Mutating a nanobody against an Icd-like protein

The starting design is a 117-residue nanobody, and its target is the host cell division inhibitor Icd-like protein from Gammaproteobacteria. All structures and binding effects described here are computed, not measured.

Target sequence: MYNWRLSTAVKLAQENFLSGIQIAFDRRTSRPYYIQFSTRCGDTAQLVTAHTQKEKRKIRDFSTRGAALRFLNSRFPGHDTLLSTDVKVVN

Starting nanobody: QVQLQESGGGLVQAGGSLRLSCAASGSSVSSMYVGWYRQAPGKQRELVAVILGGLTRYADSVKGRFTISRDNAKNTVYLQMDSLRPEDTAVYYCNALSLDGDNAEYWGQGTQVTVSS

A model of the two together, with the target as the first chain:
Amino acid sequence: MYNWRLSTAVKLAQENFLSGIQIAFDRRTSRPYYIQFSTRCGDTAQLVTAHTQKEKRKIRDFSTRGAALRFLNSRFPGHDTLLSTDVKVVN
Amino acid sequence: QVQLQESGGGLVQAGGSLRLSCAASGSSVSSMYVGWYRQAPGKQRELVAVILGGLTRYADSVKGRFTISRDNAKNTVYLQMDSLRPEDTAVYYCNALSLDGDNAEYWGQGTQVTVSS
């Protein structure tokens, strides 16, 4: 599982290297929704916050599925076919 | 820190060929997104070709004429440019993005390609 900043994910989407974008759910957190990416090479990544120091980057999380979906529609325009409607649950 | 060194640019007649090299140091190209971009005078920098893992992508203007490849033993990415046209005249830049770890983006200094008629 890789950690990507938004700019990395957008670049790979624009270059047609992503096979999917999905909203994941972790019930153990107060903001349980986060974003994952699948590459056409079979790798997976999760969206993290932007920071110049990578150890300060945190999972970009959301309080609701709707907030996560609005974020994806805003930041990945024209990539609707990559978006999954399913929520992936993480134990 | 990753450093990128382009080479192989020069003057060539239309219909000719050149091979550009992007030699990397400081990290392996096998785990990186590596691309060639070009910028002609007065124009914006544009994507030419990219390689990630086993996948390649090309700008429509170069499909069938240019081939991107990677040699992991030499830590080098190549751009084979065949059937060159005057419109391919530009400074060509190597770009690398670390997908593992810091997502750092690196650029080479550029190499001039000039295609004369």

Residues are numbered sequentially along each chain. The binder's Tyr33 in CDR1 and Val50, Leu52, Leu55 and Arg57 in CDR2 gather around target Phe17. In CDR3, Asn95 and Glu105 hold the target's helical Lys11, while Leu99 and Asn103 hydrogen-bond to the target segment from Asn3 to Arg5.

What happens on changing aspartate 102 to serine in CDR3? The design is predicted to bind much more weakly. Asp102 rests against target Lys54 and makes a backbone hydrogen bond to target Arg57. The Lys54 contact may matter in this parent, but the mutant cannot be placed reliably enough to tell.

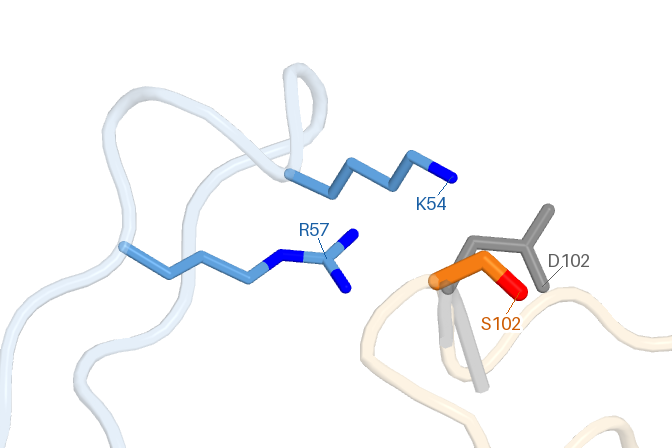
Aspartate 102 to serine, with the old side chain gray, the new one orange and target Lys54 and Arg57 blue. Here and below, any dashes link polar atoms that lie close in one sampled model; some don't hold up in repeat predictions, and the text doesn't count them.

How does aspartate 100 to glycine, in the same loop, fare? It is predicted to be harmless, with no gain, so the parent stays. Asp100 leans on target Tyr2 and glycine hardly reaches it, which suggests that this contact contributes little.

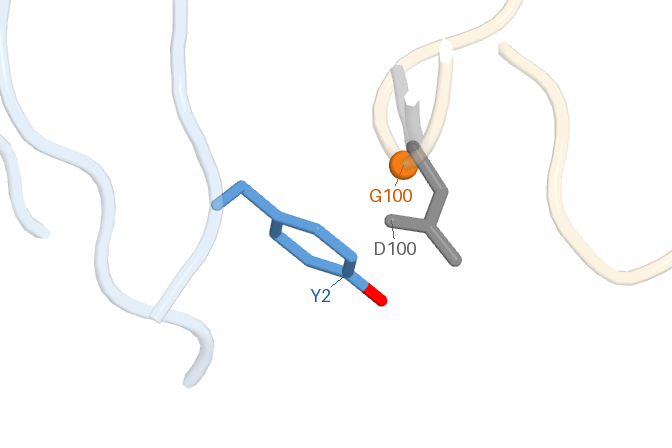
Aspartate 100 to glycine, beside target Tyr2.

What does tyrosine 33 to phenylalanine do in CDR1? Predicted binding is about the same, and the mutation is not kept. Both rings lie against target Lys11, Leu12, Glu15 and Phe17, so the tyrosine hydroxyl seems dispensable in this parent.

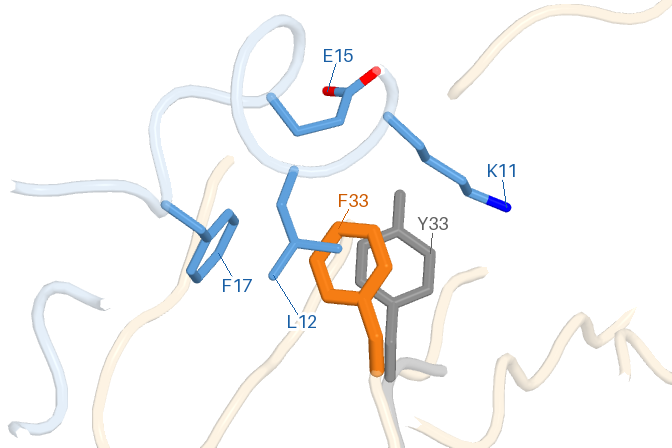
Tyrosine 33 to phenylalanine, with target Lys11, Leu12, Glu15 and Phe17.

What about combining tyrosine 33 to tryptophan, arginine 57 to lysine, leucine 97 to proline and aspartate 102 to threonine? The set is predicted to be very harmful, and it yields no dependable model of the complex. Tryptophan might crowd the patch around target Phe17, and proline might distort CDR3 near target Lys11, but no one mutation can be blamed.

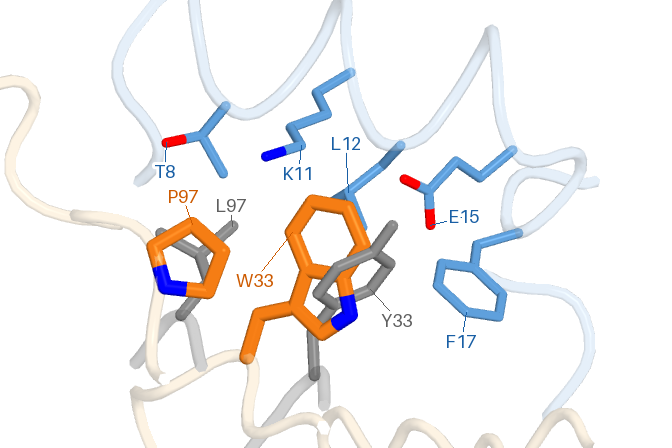
Tyrosine 33 to tryptophan and leucine 97 to proline, with target Thr8, Lys11, Leu12, Glu15 and Phe17.

What follows from glutamate 105 to aspartate in CDR3? This design is predicted to bind more weakly. Glu105 forms a salt bridge with target Lys11. Aspartate keeps the charge but is one carbon shorter and may reach less well, although the mutant's placement is uncertain.

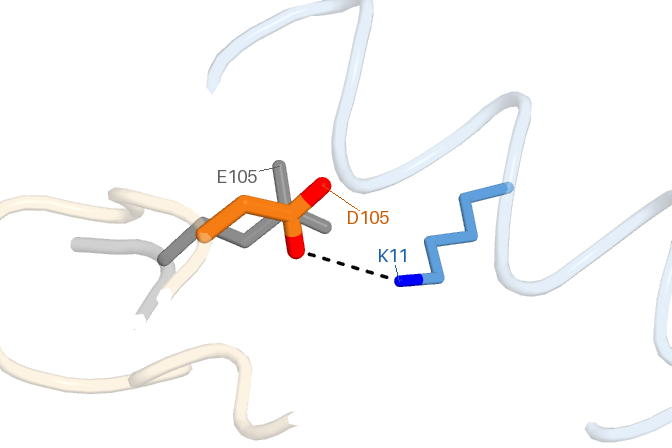
Glutamate 105 to aspartate, beside target Lys11.

How do tyrosine 33 to histidine and leucine 97 to serine work together? Much weaker binding is predicted, with no clear docking arrangement. Tyr33 covers target Leu12 and Phe17, while Leu97 just grazes target Thr8 and Lys11. Two smaller, more polar side chains may shield this surface poorly, though their effects cannot be separated.

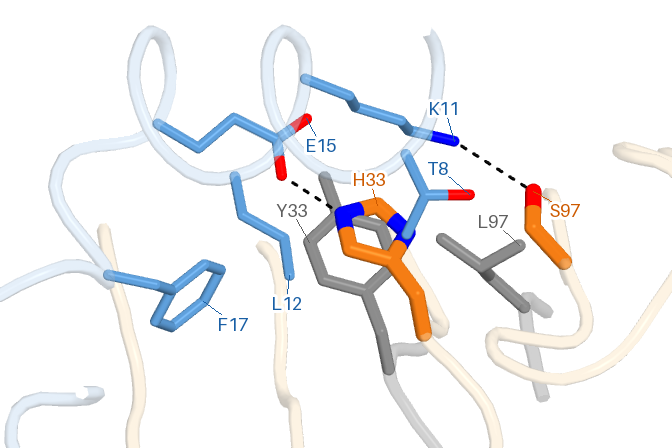
Tyrosine 33 to histidine and leucine 97 to serine, with target Thr8, Lys11, Leu12, Glu15 and Phe17.

What is the effect of valine 50 to asparagine in CDR2? The mutation is predicted to be helpful, and this design becomes the parent. Asn50 keeps valine's contact with target Phe17 and adds a hydrogen bond to target Glu15. Binder Tyr33 also gains a bond to Glu15, while losing touch with target Leu12. A compact amide probably suits a spot where an aromatic ring adjoins an acid.

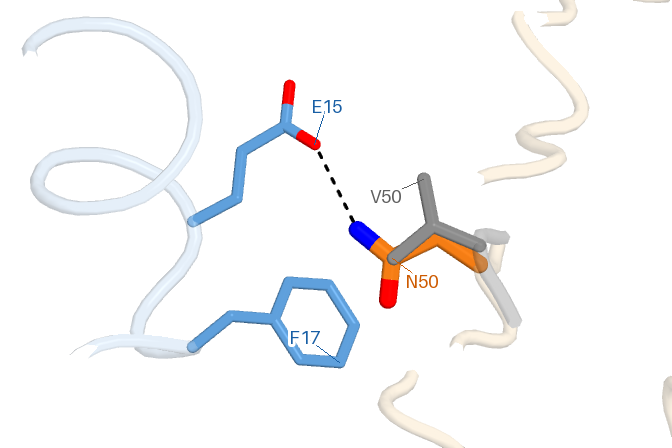
Valine 50 to asparagine, with target Glu15 and Phe17.

What comes of isoleucine 51 to tyrosine with leucine 55 to valine, both in CDR2? The pair is predicted to be neutral and is not carried forward. Either residue at 51 only brushes target Phe17. Val55 still meets Phe17 but gives up target Arg40 and Cys41, apparently at little net cost.

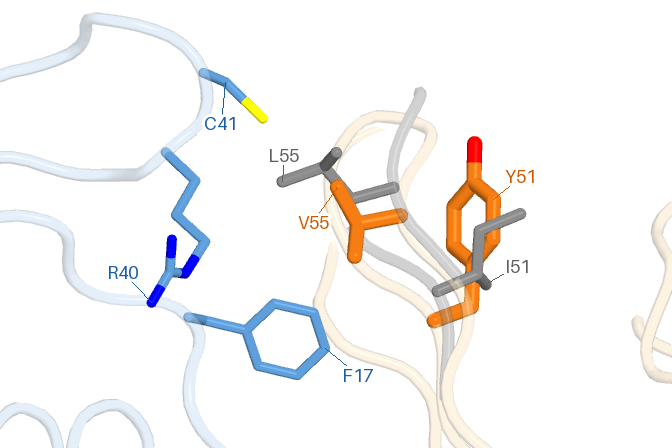
Leucine 55 to valine and isoleucine 51 to tyrosine, with target Phe17, Arg40 and Cys41.

How does the parent respond to asparagine 50 to lysine? The resulting design is predicted to bind far more weakly. Lysine could in principle replace asparagine's hydrogen bond to target Glu15 with a salt bridge, yet no trustworthy complex emerges. Its long, charged side chain may not fit beside target Phe17 as valine and asparagine do.

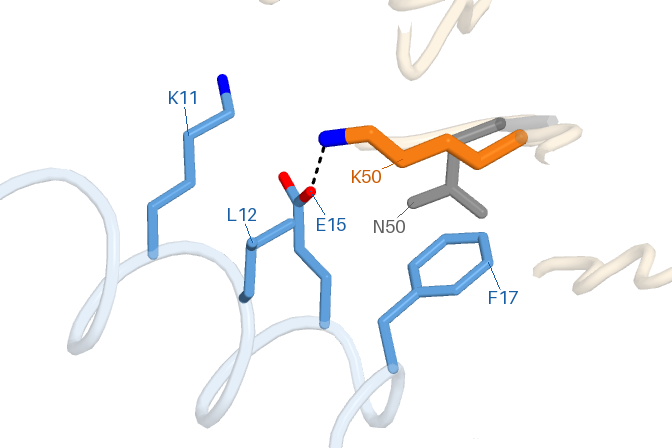
Asparagine 50 to lysine, with target Lys11, Leu12, Glu15 and Phe17.

What does aspartate 100 to glycine do now that the parent carries Asn50? Again it is predicted to be harmless, and the parent is unchanged. As before, the contact with target Tyr2 all but disappears.

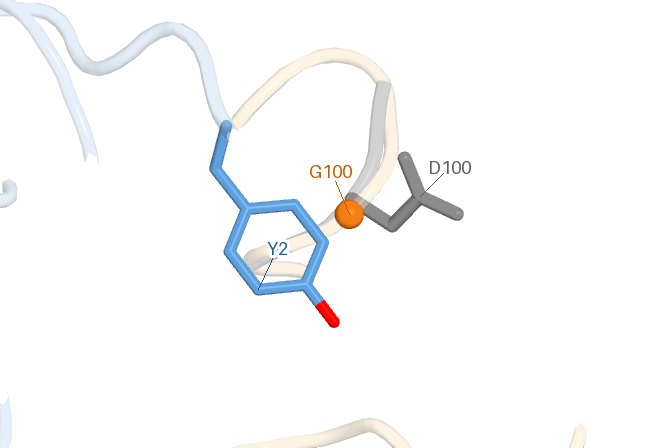
Aspartate 100 to glycine, near target Tyr2.

What results from asparagine 50 to phenylalanine, leucine 52 to serine, arginine 57 to tyrosine and aspartate 100 to leucine? Together they are predicted to be very harmful, leaving the binder's position unresolved. Three of the replaced side chains touch target Phe17, and two of those also hydrogen-bond to target Glu15 or Asn16. Disturbing that cluster is a plausible cause.

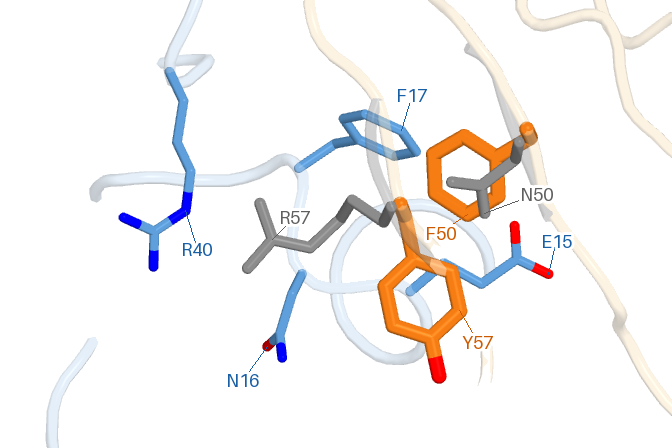
Arginine 57 to tyrosine and asparagine 50 to phenylalanine, overlaid on the parent's pose, with target Glu15, Asn16, Phe17 and Arg40.

How does leucine 97 to glutamine in CDR3 turn out? Predicted binding falls sharply, and the model settles on no reliable arrangement. In this parent Leu97 lies against target Lys11. A nonpolar side chain probably suits the lysine's hydrocarbon stem better than an amide does.

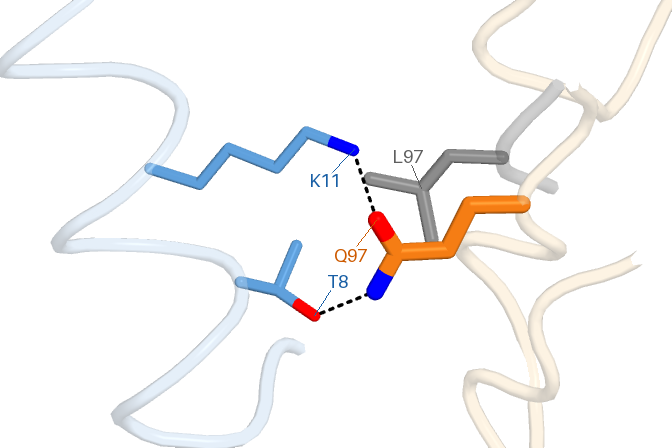
Leucine 97 to glutamine, with target Thr8 and Lys11.

What happens with arginine 57 to asparagine in CDR2 and leucine 99 to isoleucine in CDR3? The design is predicted to bind much more tightly and becomes the parent. Binder Arg57 touches target Phe17 and bonds to the Asn16 backbone, but sits near the equally positive target Arg40. Asn57 removes that likely repulsion and hydrogen-bonds to target Asn16 and the Glu15 backbone. Ile99 keeps the backbone bond to target Trp4 and trades target Leu12 for Tyr2, while binder Tyr33 regains Leu12. Either mutation, or both, could supply the gain.

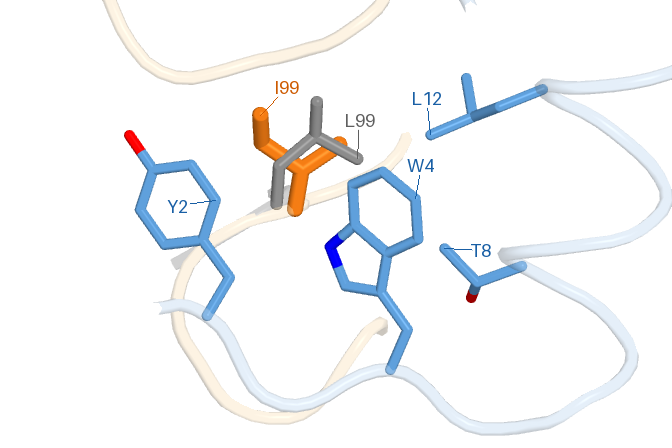
Leucine 99 to isoleucine, with target Tyr2, Trp4, Thr8 and Leu12.

What about tyrosine 33 to proline, leucine 55 to isoleucine, aspartate 100 to glycine and aspartate 102 to serine? This set is predicted to be helpful, and all four pass into the new parent. Pro33 retains target Leu12 and Phe17 but leaves Lys11 and Glu15, and Ile55 keeps leucine's partners. Gly100 largely releases target Tyr2, and Ser102 loses target Lys54 but keeps the backbone bond to target Arg57.

The gain may come from CDR2 settling differently: Asn50 switches to the backbone of target Glu15, Asn57 adds a bond to the backbone of target Asn16, and Leu52 reaches target Cys41. Ser102 alone is predicted to be very harmful in the starting design, so its effect seems to depend on the surrounding sequence.

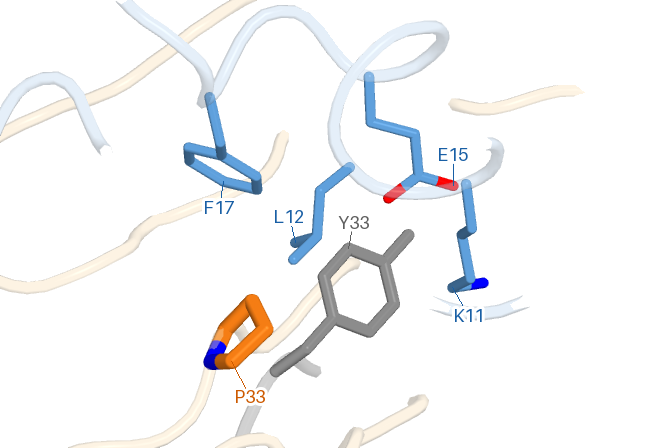
Tyrosine 33 to proline, with target Lys11, Leu12, Glu15 and Phe17.

How do methionine 32 to tryptophan, asparagine 57 to arginine, isoleucine 99 to leucine and asparagine 103 to glutamine fare? The design is predicted to bind far more weakly. Neither residue at 32 holds a lasting contact, Leu99 drops target Tyr2, and Gln103 preserves asparagine's bonds. The clearest loss is at binder position 57, where hydrogen bonds to target Glu15, Asn16 and Arg40 vanish. That makes arginine a suspect, though it is not tested alone.

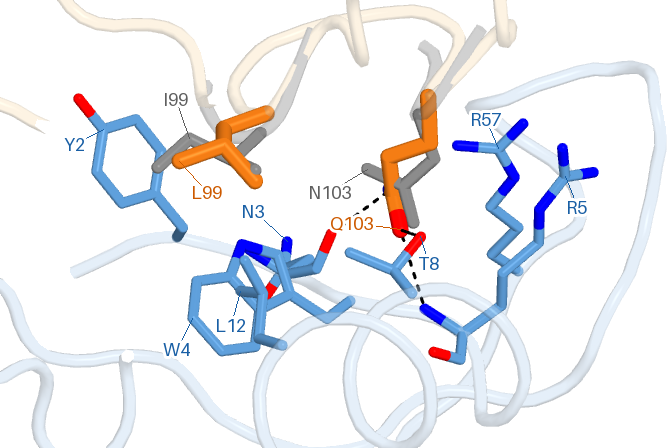
Asparagine 103 to glutamine and isoleucine 99 to leucine, with target Tyr2, Asn3, Trp4, Arg5, Thr8 and Leu12.

What follows from asparagine 50 to threonine, isoleucine 51 to valine, leucine 52 to serine and asparagine 95 to proline? The combination is predicted to be very harmful and gives no credible bound structure. Serine offers less surface than Leu52 to target Phe17, Thr39 and Cys41, proline cannot reproduce Asn95's bond to target Lys11, and threonine may miss target Glu15. Any of these could contribute.

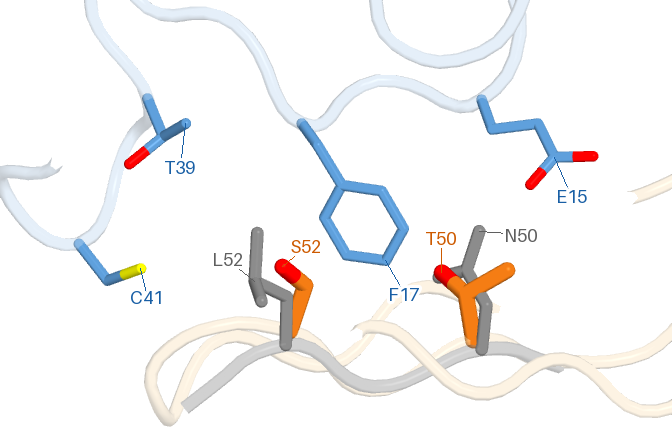
Leucine 52 to serine and asparagine 50 to threonine, overlaid on the parent's pose, with target Glu15, Phe17, Thr39 and Cys41.

What do glycine 100 to aspartate and asparagine 103 to aspartate do in CDR3? They are predicted to weaken binding greatly. Asp100 gains a backbone bond to target Lys54, and Asp103 forms salt bridges with target Arg5 and Arg57. However, Asn103's bonds to the backbone of target Asn3 and Arg5 disappear, as do those from binder Tyr37 and Asn95 to target Lys11. Aspartate lacks the amide's hydrogen-bond donor, and the new charge pairs apparently do not compensate.

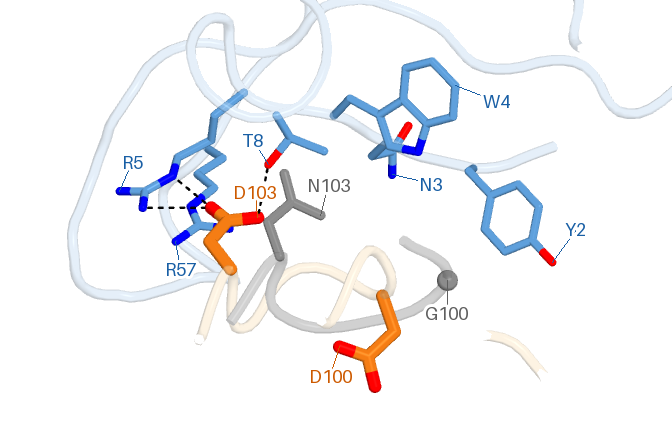
Asparagine 103 to aspartate and glycine 100 to aspartate, with target Tyr2, Asn3, Trp4, Arg5, Thr8 and Arg57.

What comes of asparagine 50 to aspartate, leucine 52 to proline, asparagine 57 to glutamine and isoleucine 99 to glycine? Much weaker binding is predicted, and the binder shifts on the target. Asp50 still touches target Phe17 but loses the bond to target Glu15, Pro52 and Gln57 make no consistent contact, and Gly99 only skims target Trp4 and Thr8. Binder Pro33 and Ile55 also come off Phe17, suggesting that the damage spreads beyond the mutated sites.

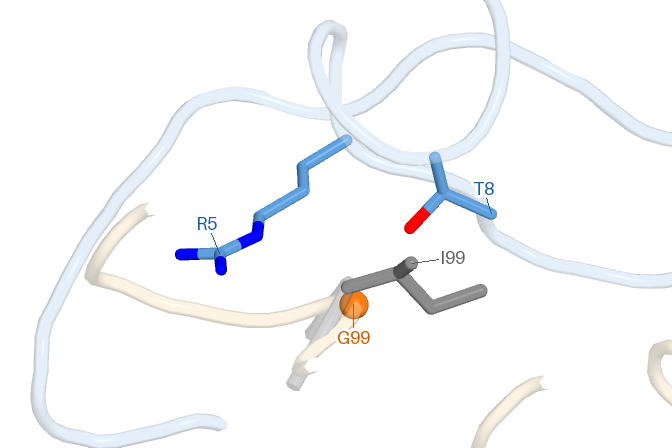
Isoleucine 99 to glycine, with the parent overlaid on the new pose beside target Arg5 and Thr8.

The best design overall is the parent carrying Pro33, Asn50, Ile55, Asn57, Ile99, Gly100 and Ser102. It is predicted to bind much more tightly than the starting design, and its interface is modelled with confidence.

Final nanobody: QVQLQESGGGLVQAGGSLRLSCAASGSSVSSMPVGWYRQAPGKQRELVANILGGITNYADSVKGRFTISRDNAKNTVYLQMDSLRPEDTAVYYCNALSIGGSNAEYWGQGTQVTVSS

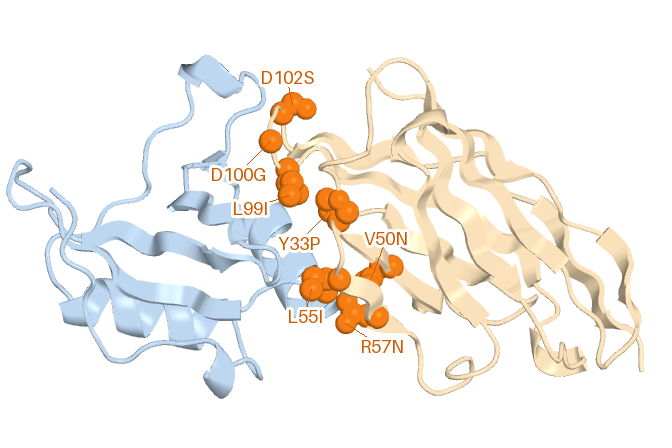
The final complex, with the target pale blue, the binder pale orange and the side chains that differ from the start as orange spheres.

Against this target, the predictions favor nonpolar binder side chains at 33, 52 and 55 around target Phe17, bordered by short, neutral amides at 50 and 57 that hydrogen-bond to target Glu15 and Asn16. They favor holding target Lys11 with hydrogen bonds from Tyr37 and Asn95, the nonpolar surface of Leu97 and the full reach of Glu105. Along the target's N-terminal segment, they favor a branched hydrophobic residue at 99 and a hydrogen-bond donor such as asparagine at 103, while position 100 needs no side chain.

The predictions argue against lysine at 50, glutamine at 97 and a shorter acid at 105. Less directly, from combined mutations, they disfavor arginine at 57, aspartate at 103 and serine or proline at 52. Serine at 102 is favored only as part of the final combination, so it should be judged together with the mutations around it.